The starting design is a nanobody that lays its CDR3 loop along a strand of the zebrafish E3 ubiquitin-protein ligase MYLIP-A and against a neighboring helix.

Target sequence: MLCHVTRPDAVVMEIEVDAKANGEDCLNKVCRKLGIIEVDYFGLQFSGSKGENLWLNLRNRISQQMDNLTPCRLRLRVKFFVEPHLILQEQTRHLFFMHVKEDLHRGHLRMCSEQAQELSALLAQAEFGDYNQNTAKYWYTELCGSEPNQTTINSIIAKHKALEGLSQASVEYQALQLVSSLEHYGVEWHWARDAEAQRLAIGVGPEGIAICRDDFSLVNRISYPIIQIATQSGKSVYLTVTKESSDSVVLLFKLISNRAASGLYRAITETHAFYRCDT

Starting nanobody: EVQLVESGGGVVQPGGSLRLSCAASGFTVSDNYLYWYRQAAGIERELIASITEGGSTNYVDSVKGRFTISRDNSENTMYLQMNSLRAEDTGLYYCTAEWRTYTFDEGSEYDYWGQGTLVTVSS

In silico complex, binder last:
């Protein structure tokens, strides 16, 4: 069966796998073609029939998880983020950088204006090289989503000029160091509703779970040590959490489909398992 | 505690009928996707029927038209009506639901299955 695997840089790879292949078979072929030996950080995503963004289960057959197999359309994404200094391969760091760049464009990274200007300069150096008056204003406008004010542009220019002569690999590493210090580094977002049908953004990260409003403002933060049990039932995910009074409370998250609920449940449980073992 | 208990299995002649029951406790049958699996000797468990919380049903081709999955929300029980039974329907029948649990202190995941009920279509 033919898989079209889109890389984080939007390049599409054609990967042929056996008709009975599991997800791991495809991921290993992708990583082998890219020269990646650090396979454990990555996964393959696909879209559900209701627009869900789903991780391919690596232990199960691809044909049993996908609605369309002609061709099987997948996206290579970073599944588990670690501190940049733990990454061994430059190519692995490059894929982390491209993933983070896309998350920035989607508005999933929050930072102060100084950090945003520093990151903009690093991205510009990585994409265009040394500061060039002919292209920089256009690029900074694209990063910001609209033309920044002159004070912001001057700050980015000053920071970009300070990066003169640095290689793409060097500035990508610096960008990852900056982004790894941000509150939501390595956080995977899931849309849900609470028991009163209010829309929530659920962030699953290395240290726990962030419960946010639909504008990403924080409502509550739950670390893994206070979570006793996660349960998936139909379209619902339940978390049993220890209160300060030592009593337990059950949190309910309702998702748009069983596959979405399974996705949130697996995000929570697999992230907890990964970072517990990787420490 | 979540528990699933199958019953209604037995020995039946070819062409006969049986009704399997699955009594659930610790969760609500009406809120879940429900499944029947069967396991013939030396073969892995096979999904044969499913019902959604909205009542939509699905069947594997080998049982379509002969088997009917249903539920009784007031008794918190699901059923499998098996008609026109054949020798190849002989096996152990399990009920399950889309319900799974992960314990954070152990890092362990488990789901819930009954012990199964044996159906034998006699020669």
């Amino acid at each position: 069966m033919l898989c079209h695997v889109t890389r984080p840089d939007a390049v599409v790879m054609e990967i042929e796998v056996d008709a009975k292949a599991n997800g791991e078979d495809c991921l290993n072929k992708v990583c082998r073609k890219l020269g990646i030996i650090e396979v454990d950080y990555f996964g393959l995503q696909f879209s559900g029939s209701k627009g869900e963004n789903l991780w391919l289960n690596l232990r199960n057959r691809i044909s049993q998880q996908m609605d369309n197999l002609t061709p099987c359309r997948l996206r290579l994404r970073v599944k588990f983020f670690v501190e940049p200094h733990l990454i061994l391969q430059e190519q692995t760091r490059h894929l982390f950088f491209m993933h983070v760049k896309e998350d920035l464009h989607r508005g999933h990274l929050r930072m102060c204006s100084e950090q945003a200007q520093e990151l903009s300069a690093l991205l510009a150096q990585a994409e265009f090289g040394d500061y060039n008056q002919n292209t920089a204003k256009y690029w900074y406008t694209e990063l910001c989503g609209s033309e920044p004010n002159q004070t912001t542009i001057n700050s980015i220019i000053a920071k970009h000029k300070a990066l003169e002569g640095l290689s793409q690999a060097s500035v990508e590493y610096q960008a990852l160091q900056l982004v790894s210090s941000l509150e939501h580094y390595g956080v995977e977002w899931h849309w849900a509703r609470d028991a009163e049908a209010q829309r929530l953004a659920i962030g699953v990260g290395p240290e726990g779970i962030a419960i946010c409003r639909d504008d990403f403002s924080l409502v509550n933060r739950i670390s893994y040590p206070i979570i006793q049990i996660a349960t998936q039932s139909g379209k619902s995910v339940y978390l049993t959490v220890t209160k300060e009074s030592s009593d337990s409370v059950v949190l309910l998250f309702k998702l748009i489909s069983n596959r979405a609920a399974s996705g949130l449940y697996r995000a929570i449980t697999e992230t907890h398992a990964f970072y517990r073992c990787d420490t | 505690e979540v528990q699933l208990v199958e019953s209604g299995g037995g020995v039946v002649q070819p062409g006969g009928s049986l009704r399997l029951s699955c009594a659930a406790s610790g969760f609500t049958v009406s809120d879940n996707y429900l499944y029947w699996y069967r396991q013939a000797a030396g073969i892995e468990r096979e999904l044969i029927a499913s019902i959604t919380e909205g009542g939509s049903t699905n069947y594997v081709d080998s049982v379509k038209g002969r088997f009917t999955i249903s539920r009784d929300n007031s008794e918190n029980t699901m059923y499998l009506q098996m008609n026109s039974l054949r020798a190849e329907d002989t096996g152990l029948y399990y009920c399950t639901a889309e319900w799974r649990t992960y314990t954070f202190d152990e890092g362990s995941e488990y789901d819930y299955w009954g012990q199964g009920t044996l159906v034998t279509v006699s020669s």

All structures and outcomes here are predictions from a structural model, plausible but untested by experiment. Numbering is sequential along each chain, not by an antibody scheme; residues numbered above 200 are the target's, and the others named are the binder's.

The backbones of R100, Y102 and F104 hydrogen-bond to those of Q232, A230 and Q228. Nearby, N32 bonds to S233, E98 to N258, and E109 to Y265. Each design is compared with the best so far, the incumbent.

The first design combines Y33E, Y102S and F104Y. Y33 rests on N258, Y102 on Y265, T269 and H272, and F104 among residues including Y224, I227 and I268. The variant is predicted to be a far worse binder than the incumbent. It cannot be placed reliably on the target; losing two aromatic side chains may be responsible.

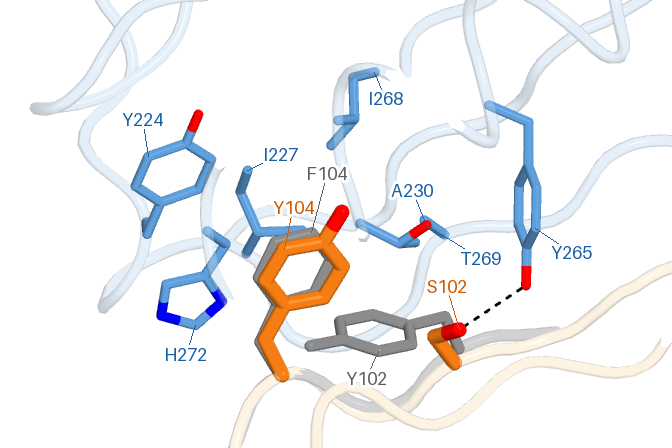
F104Y and Y102S, with old side chains gray, new ones orange, and target residues including Y224, Y265 and H272 blue. Here and below, any dashes link polar atoms that lie close in one sampled model; some don't hold up in repeat predictions, and the text doesn't count them.

Next come T52Y, E53S and W99F. T52 has no lasting contact, E53 forms a salt bridge with K235, and W99 lies against T231 and S233. The computed result is a slight gain in binding, so all three swaps are kept. S53 bonds to N258, as does the backbone of D31, while T101 loses its bond to T231. F99 retains tryptophan's partners, suggesting that a smaller ring suffices.

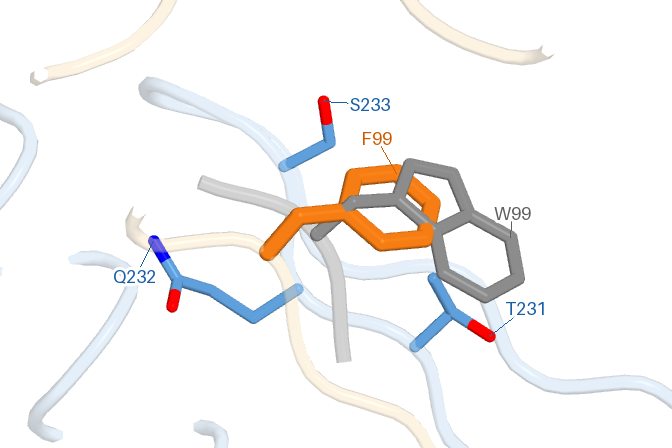
W99F beside target T231, Q232 and S233.

Y33S and G107W replace the ring on N258 and a glycine that grazes R276. Relative to the incumbent, they make a poorer predicted binder. S33 bonds to N258 and W107 reaches H272, A273 and R276, but D31 and D105 lose backbone bonds to N258 and R276. The added contacts apparently do not repay those lost.

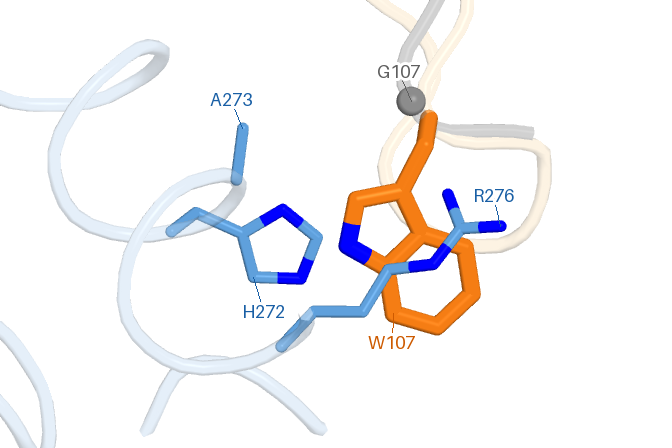
G107W with target H272, A273 and R276.

F99I and T101W alter the ring against T231 and S233 and a threonine that skims the strand and Y265. This variant is modelled as a better binder and becomes the incumbent. I99 keeps the S233 contact, while W101 covers I229 and T231. Either swap could improve the fit along the strand.

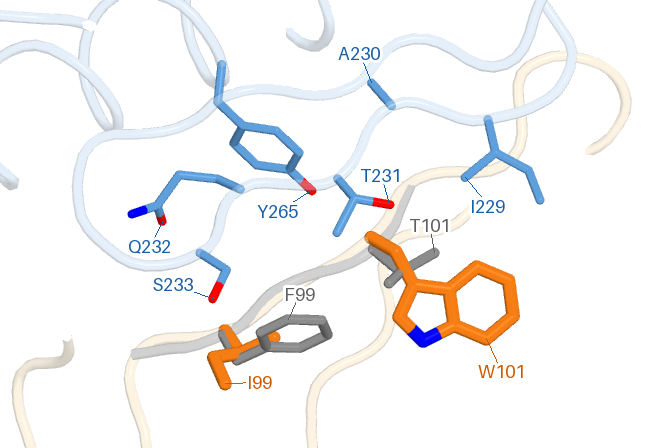
T101W and F99I along target I229, T231 and S233.

Y52W changes a residue without a stable partner, and W101I replaces the ring covering I229 and T231. The result is a large loss of predicted binding. W52 remains unengaged and I101 only brushes the target, so branched isoleucine may fit this site poorly.

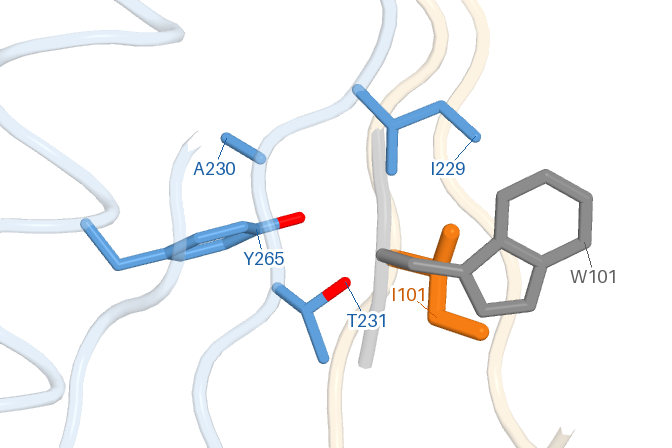
W101I near target I229, T231 and Y265.

Another design joins N32Y, R100M and G107W. N32 bonds to S233 and G234, R100 pairs with Q232 and leans on Y265, and G107 lies near R276. These swaps are expected to make a much poorer binder. No dependable placement emerges, so contacts cannot identify the cause.

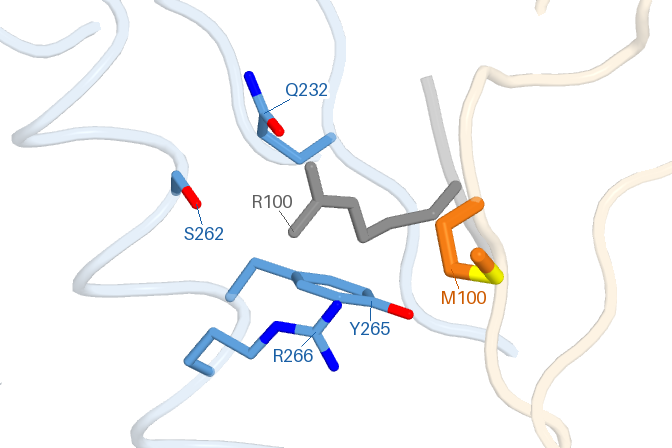
R100M with target Q232, Y265 and R266.

V29F and Y52T change residues with no lasting contact, while W101Y changes the ring on I229 and T231. The variant is a worse predicted binder than the incumbent. Y101 keeps both partners, but D31 and S53 release N258, and I99 leaves S233. The swaps may disturb how the loops sit.

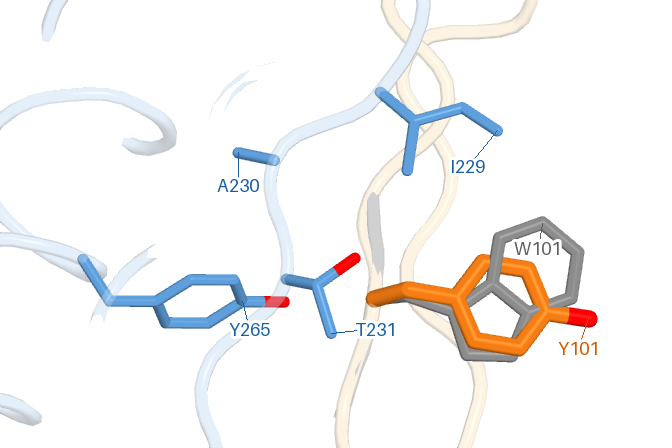
W101Y beside target I229 and T231.

Y52T, S53E and W101T restore starting residues, alongside R100L. Beforehand, Y52 is unengaged, S53 bonds to N258, W101 covers I229 and T231, and R100 rests on Y265 near the positive R266. Computed binding shows a slight gain, and this design takes over, differing from the start only by W99I and R100L. L100 preserves the Q232 backbone bond and Y265 contact, T101 bonds to T231, and both T101 and T103 meet I229. Relief of charge repulsion or better seating on the strand could contribute.

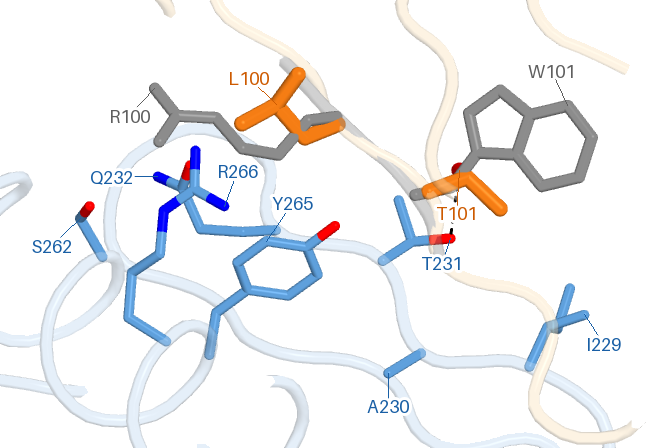
R100L and W101T among target I229, T231, Y265 and R266.

E53Y, E98S and L100R replace glutamates that now just graze N258 and Q232, and the leucine on Y265. Relative to the incumbent, they make a poorer modelled binder. Y53 engages K235 and N258, S98 makes only glancing contacts, and R100 keeps leucine's partners. E109 loses a salt bridge to R266, which may be part of the cost.

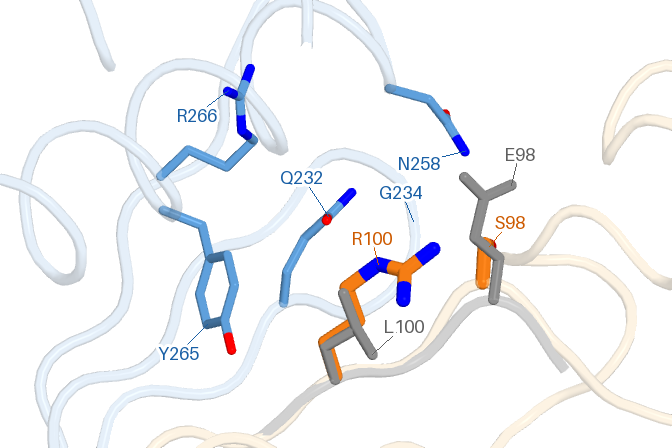
L100R and E98S with target Q232, N258, Y265 and R266.

V29F, E53S and L100E change an unengaged valine, the glutamate near N258 and the same leucine. The variant is predicted to bind far worse. E100 still meets Q232 and Y265, but N32, I99 and T101 lose contacts with G234, S233 and I229. A carboxylate may be poorly suited to lying against Y265, even with R266 nearby.

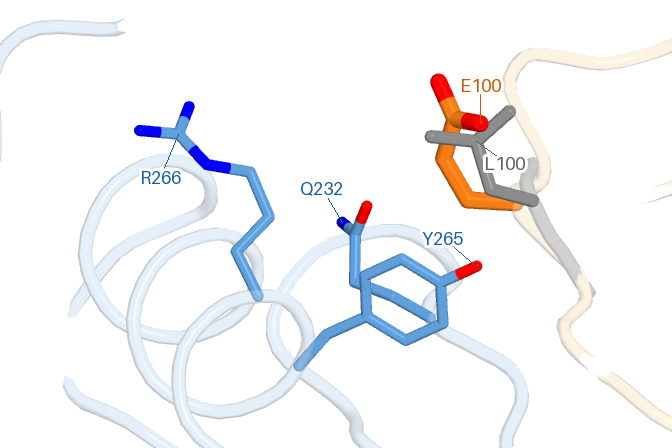
L100E near target Q232, Y265 and R266.

E53S and E98D shorten the glutamates that brush N258 and Q232. The result is parity in predicted binding, and the incumbent stays. Both new residues bond to N258, and D98 pairs its backbone with G234. N32 loses its own bond to G234, perhaps offsetting the additions.

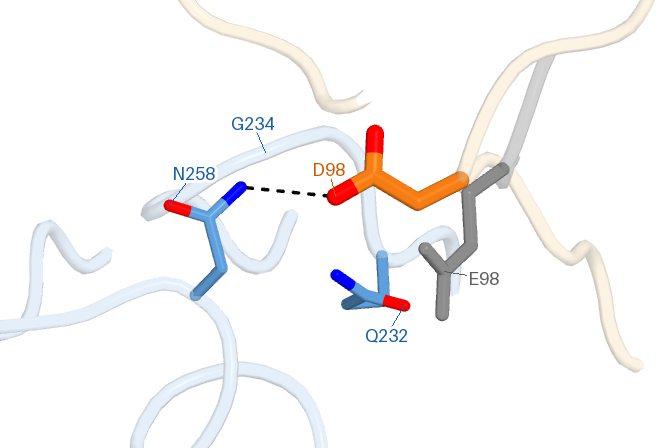
E98D with target Q232, G234 and N258.

T28Y, E53S and L100Q replace a threonine without a steady partner, the glutamate grazing N258 and the leucine on Y265. They make a much poorer computed binder. Y28 skims Y238, S53 bonds to N258, and Q100 adds a bond to Q232, yet T101 and T103 leave I229. As in the L100E design, the loop may sit less well along the strand.

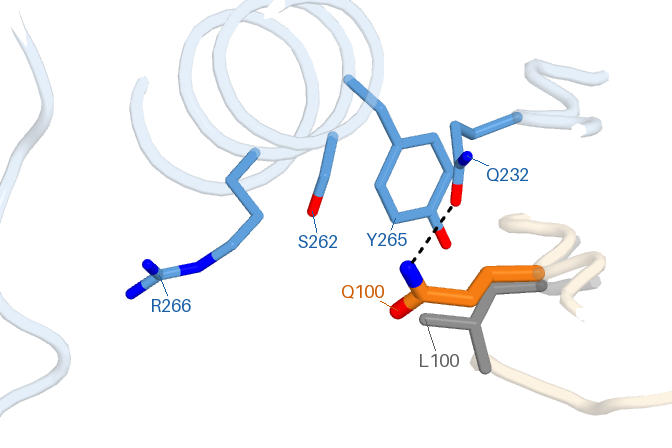
L100Q beside target Q232, Y265 and R266.

E98D is now paired with L100R, changing the light touch on Q232 and the leucine against Y265. The variant is a better predicted binder and becomes the incumbent. D98 again bonds to G234 and N258, R100 adds a hydrogen bond to Q232, and the D105 backbone bonds to R276. These gains seem to outweigh repulsion from R266. Neither swap brought improvement in its earlier company, so the benefit may depend on the combination.

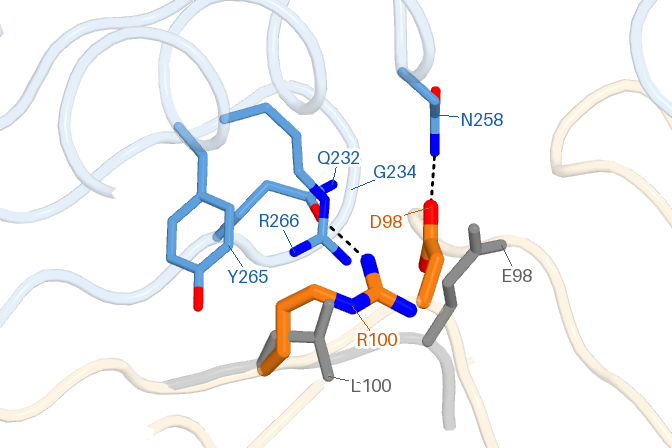
L100R and E98D among target Q232, G234, N258 and Y265.

F104Y alone adds a hydroxyl to the ring nestled among Y224, I227, A230 and I268. Modelled binding is about level with the incumbent, which is retained. Y104 holds I227, Q228 and H272 but gives up its other neighbors, and Y102 leaves H272. The contacts do not explain this tolerance, though it points toward Y33E or Y102S as the first design's problem.

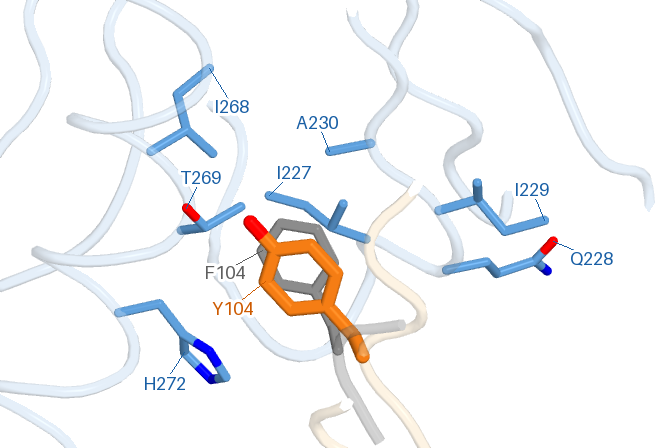
F104Y with target I227, Q228, I268 and H272.

E53Y, A97V and D98E alter a glutamate skimming K235 and N258, an unengaged alanine, and the aspartate bonded to G234 and N258. They are expected to make a poorer binder. Y53 engages N258 as Y33 leaves it, and E98 loses aspartate's bonds, suggesting that the longer acid fits less well.

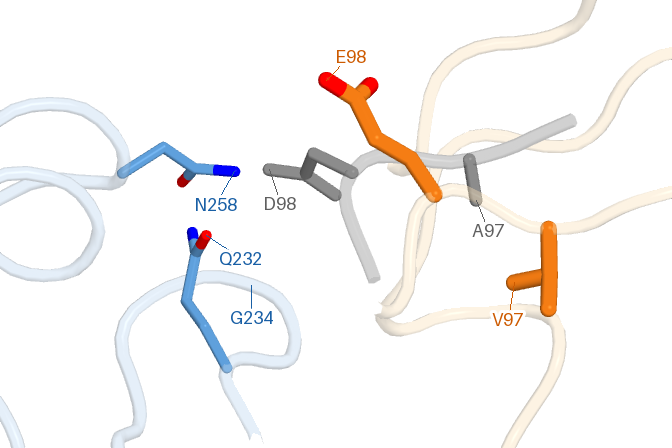
D98E and A97V near target Q232, G234 and N258.

D31E, E53S and D98W all surround N258, which D31 and D98 hydrogen-bond and E53 grazes. The variant is computed to be a worse binder. E31 keeps the backbone bond, S53 bonds to N258, and W98 spreads over N258, R259 and S262. Its bulk probably cannot compensate for the hydrogen bonds lost at positions 98, 32 and 100.

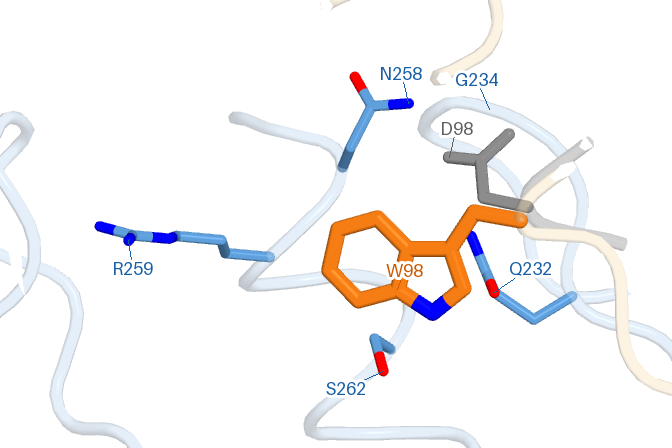
D98W with target G234, N258, R259 and S262.

E53Y, D98E and R100V replace the glutamate near K235, the aspartate holding G234 and N258, and the arginine on Q232 and Y265. The result is a loss of predicted binding. Y53 meets K235 and N258, and V100 keeps the backbone pairing and Y265 contact. Losing aspartate's bonds and arginine's extra bond to Q232 is a likely cause.

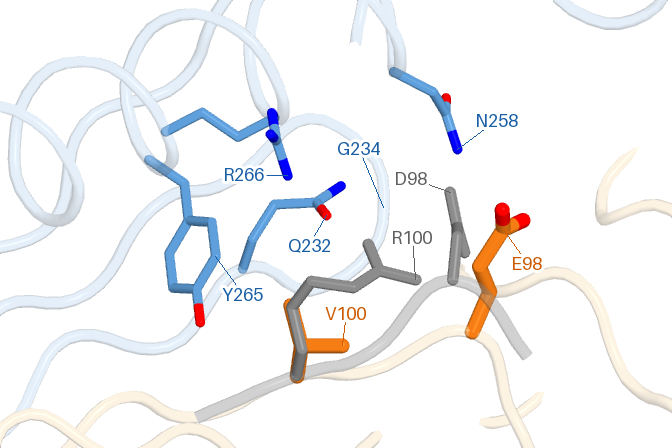
R100V and D98E among target Q232, G234, N258 and Y265.

The best design overall is the one produced by E98D and L100R. After the reversions, it differs from the start only by E98D and W99I, yet is predicted to bind far better, with a confidently modelled interface.

Final nanobody: EVQLVESGGGVVQPGGSLRLSCAASGFTVSDNYLYWYRQAAGIERELIASITEGGSTNYVDSVKGRFTISRDNSENTMYLQMNSLRAEDTGLYYCTADIRTYTFDEGSEYDYWGQGTLVTVSS

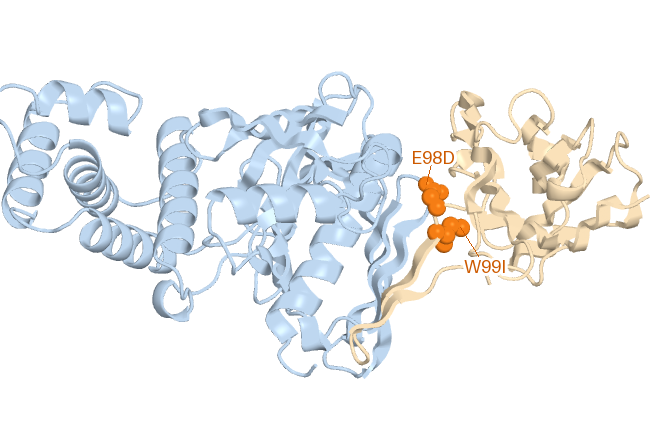
The final complex, with the target pale blue, the binder pale orange and side chains that differ from the start as orange spheres.

For this target, the predictions favor a CDR3 whose backbone at 98, 100, 102 and 104 pairs with G234, Q232, A230 and Q228. They favor a short aspartate at 98 to bond with N258, isoleucine at 99 against S233, and arginine at 100 to span Q232 and Y265, with leucine a workable alternative. Threonine at 101 suits I229 and T231, although tryptophan is also accommodated. Aromatic rings at 102 and 104 cover the helix and adjoining hydrophobic patch, and 104 accepts phenylalanine or tyrosine. D31, N32, Y33 and E109 support the edges.

The predictions disfavor designs carrying glutamate or glutamine at 100, isoleucine at 101, tryptophan at 98 or 107, tyrosine at 53, or replacements for N32, Y33 or Y102, although each was tried only alongside other swaps. In general, they reward keeping the loop seated along the strand over adding bulky contacts around it.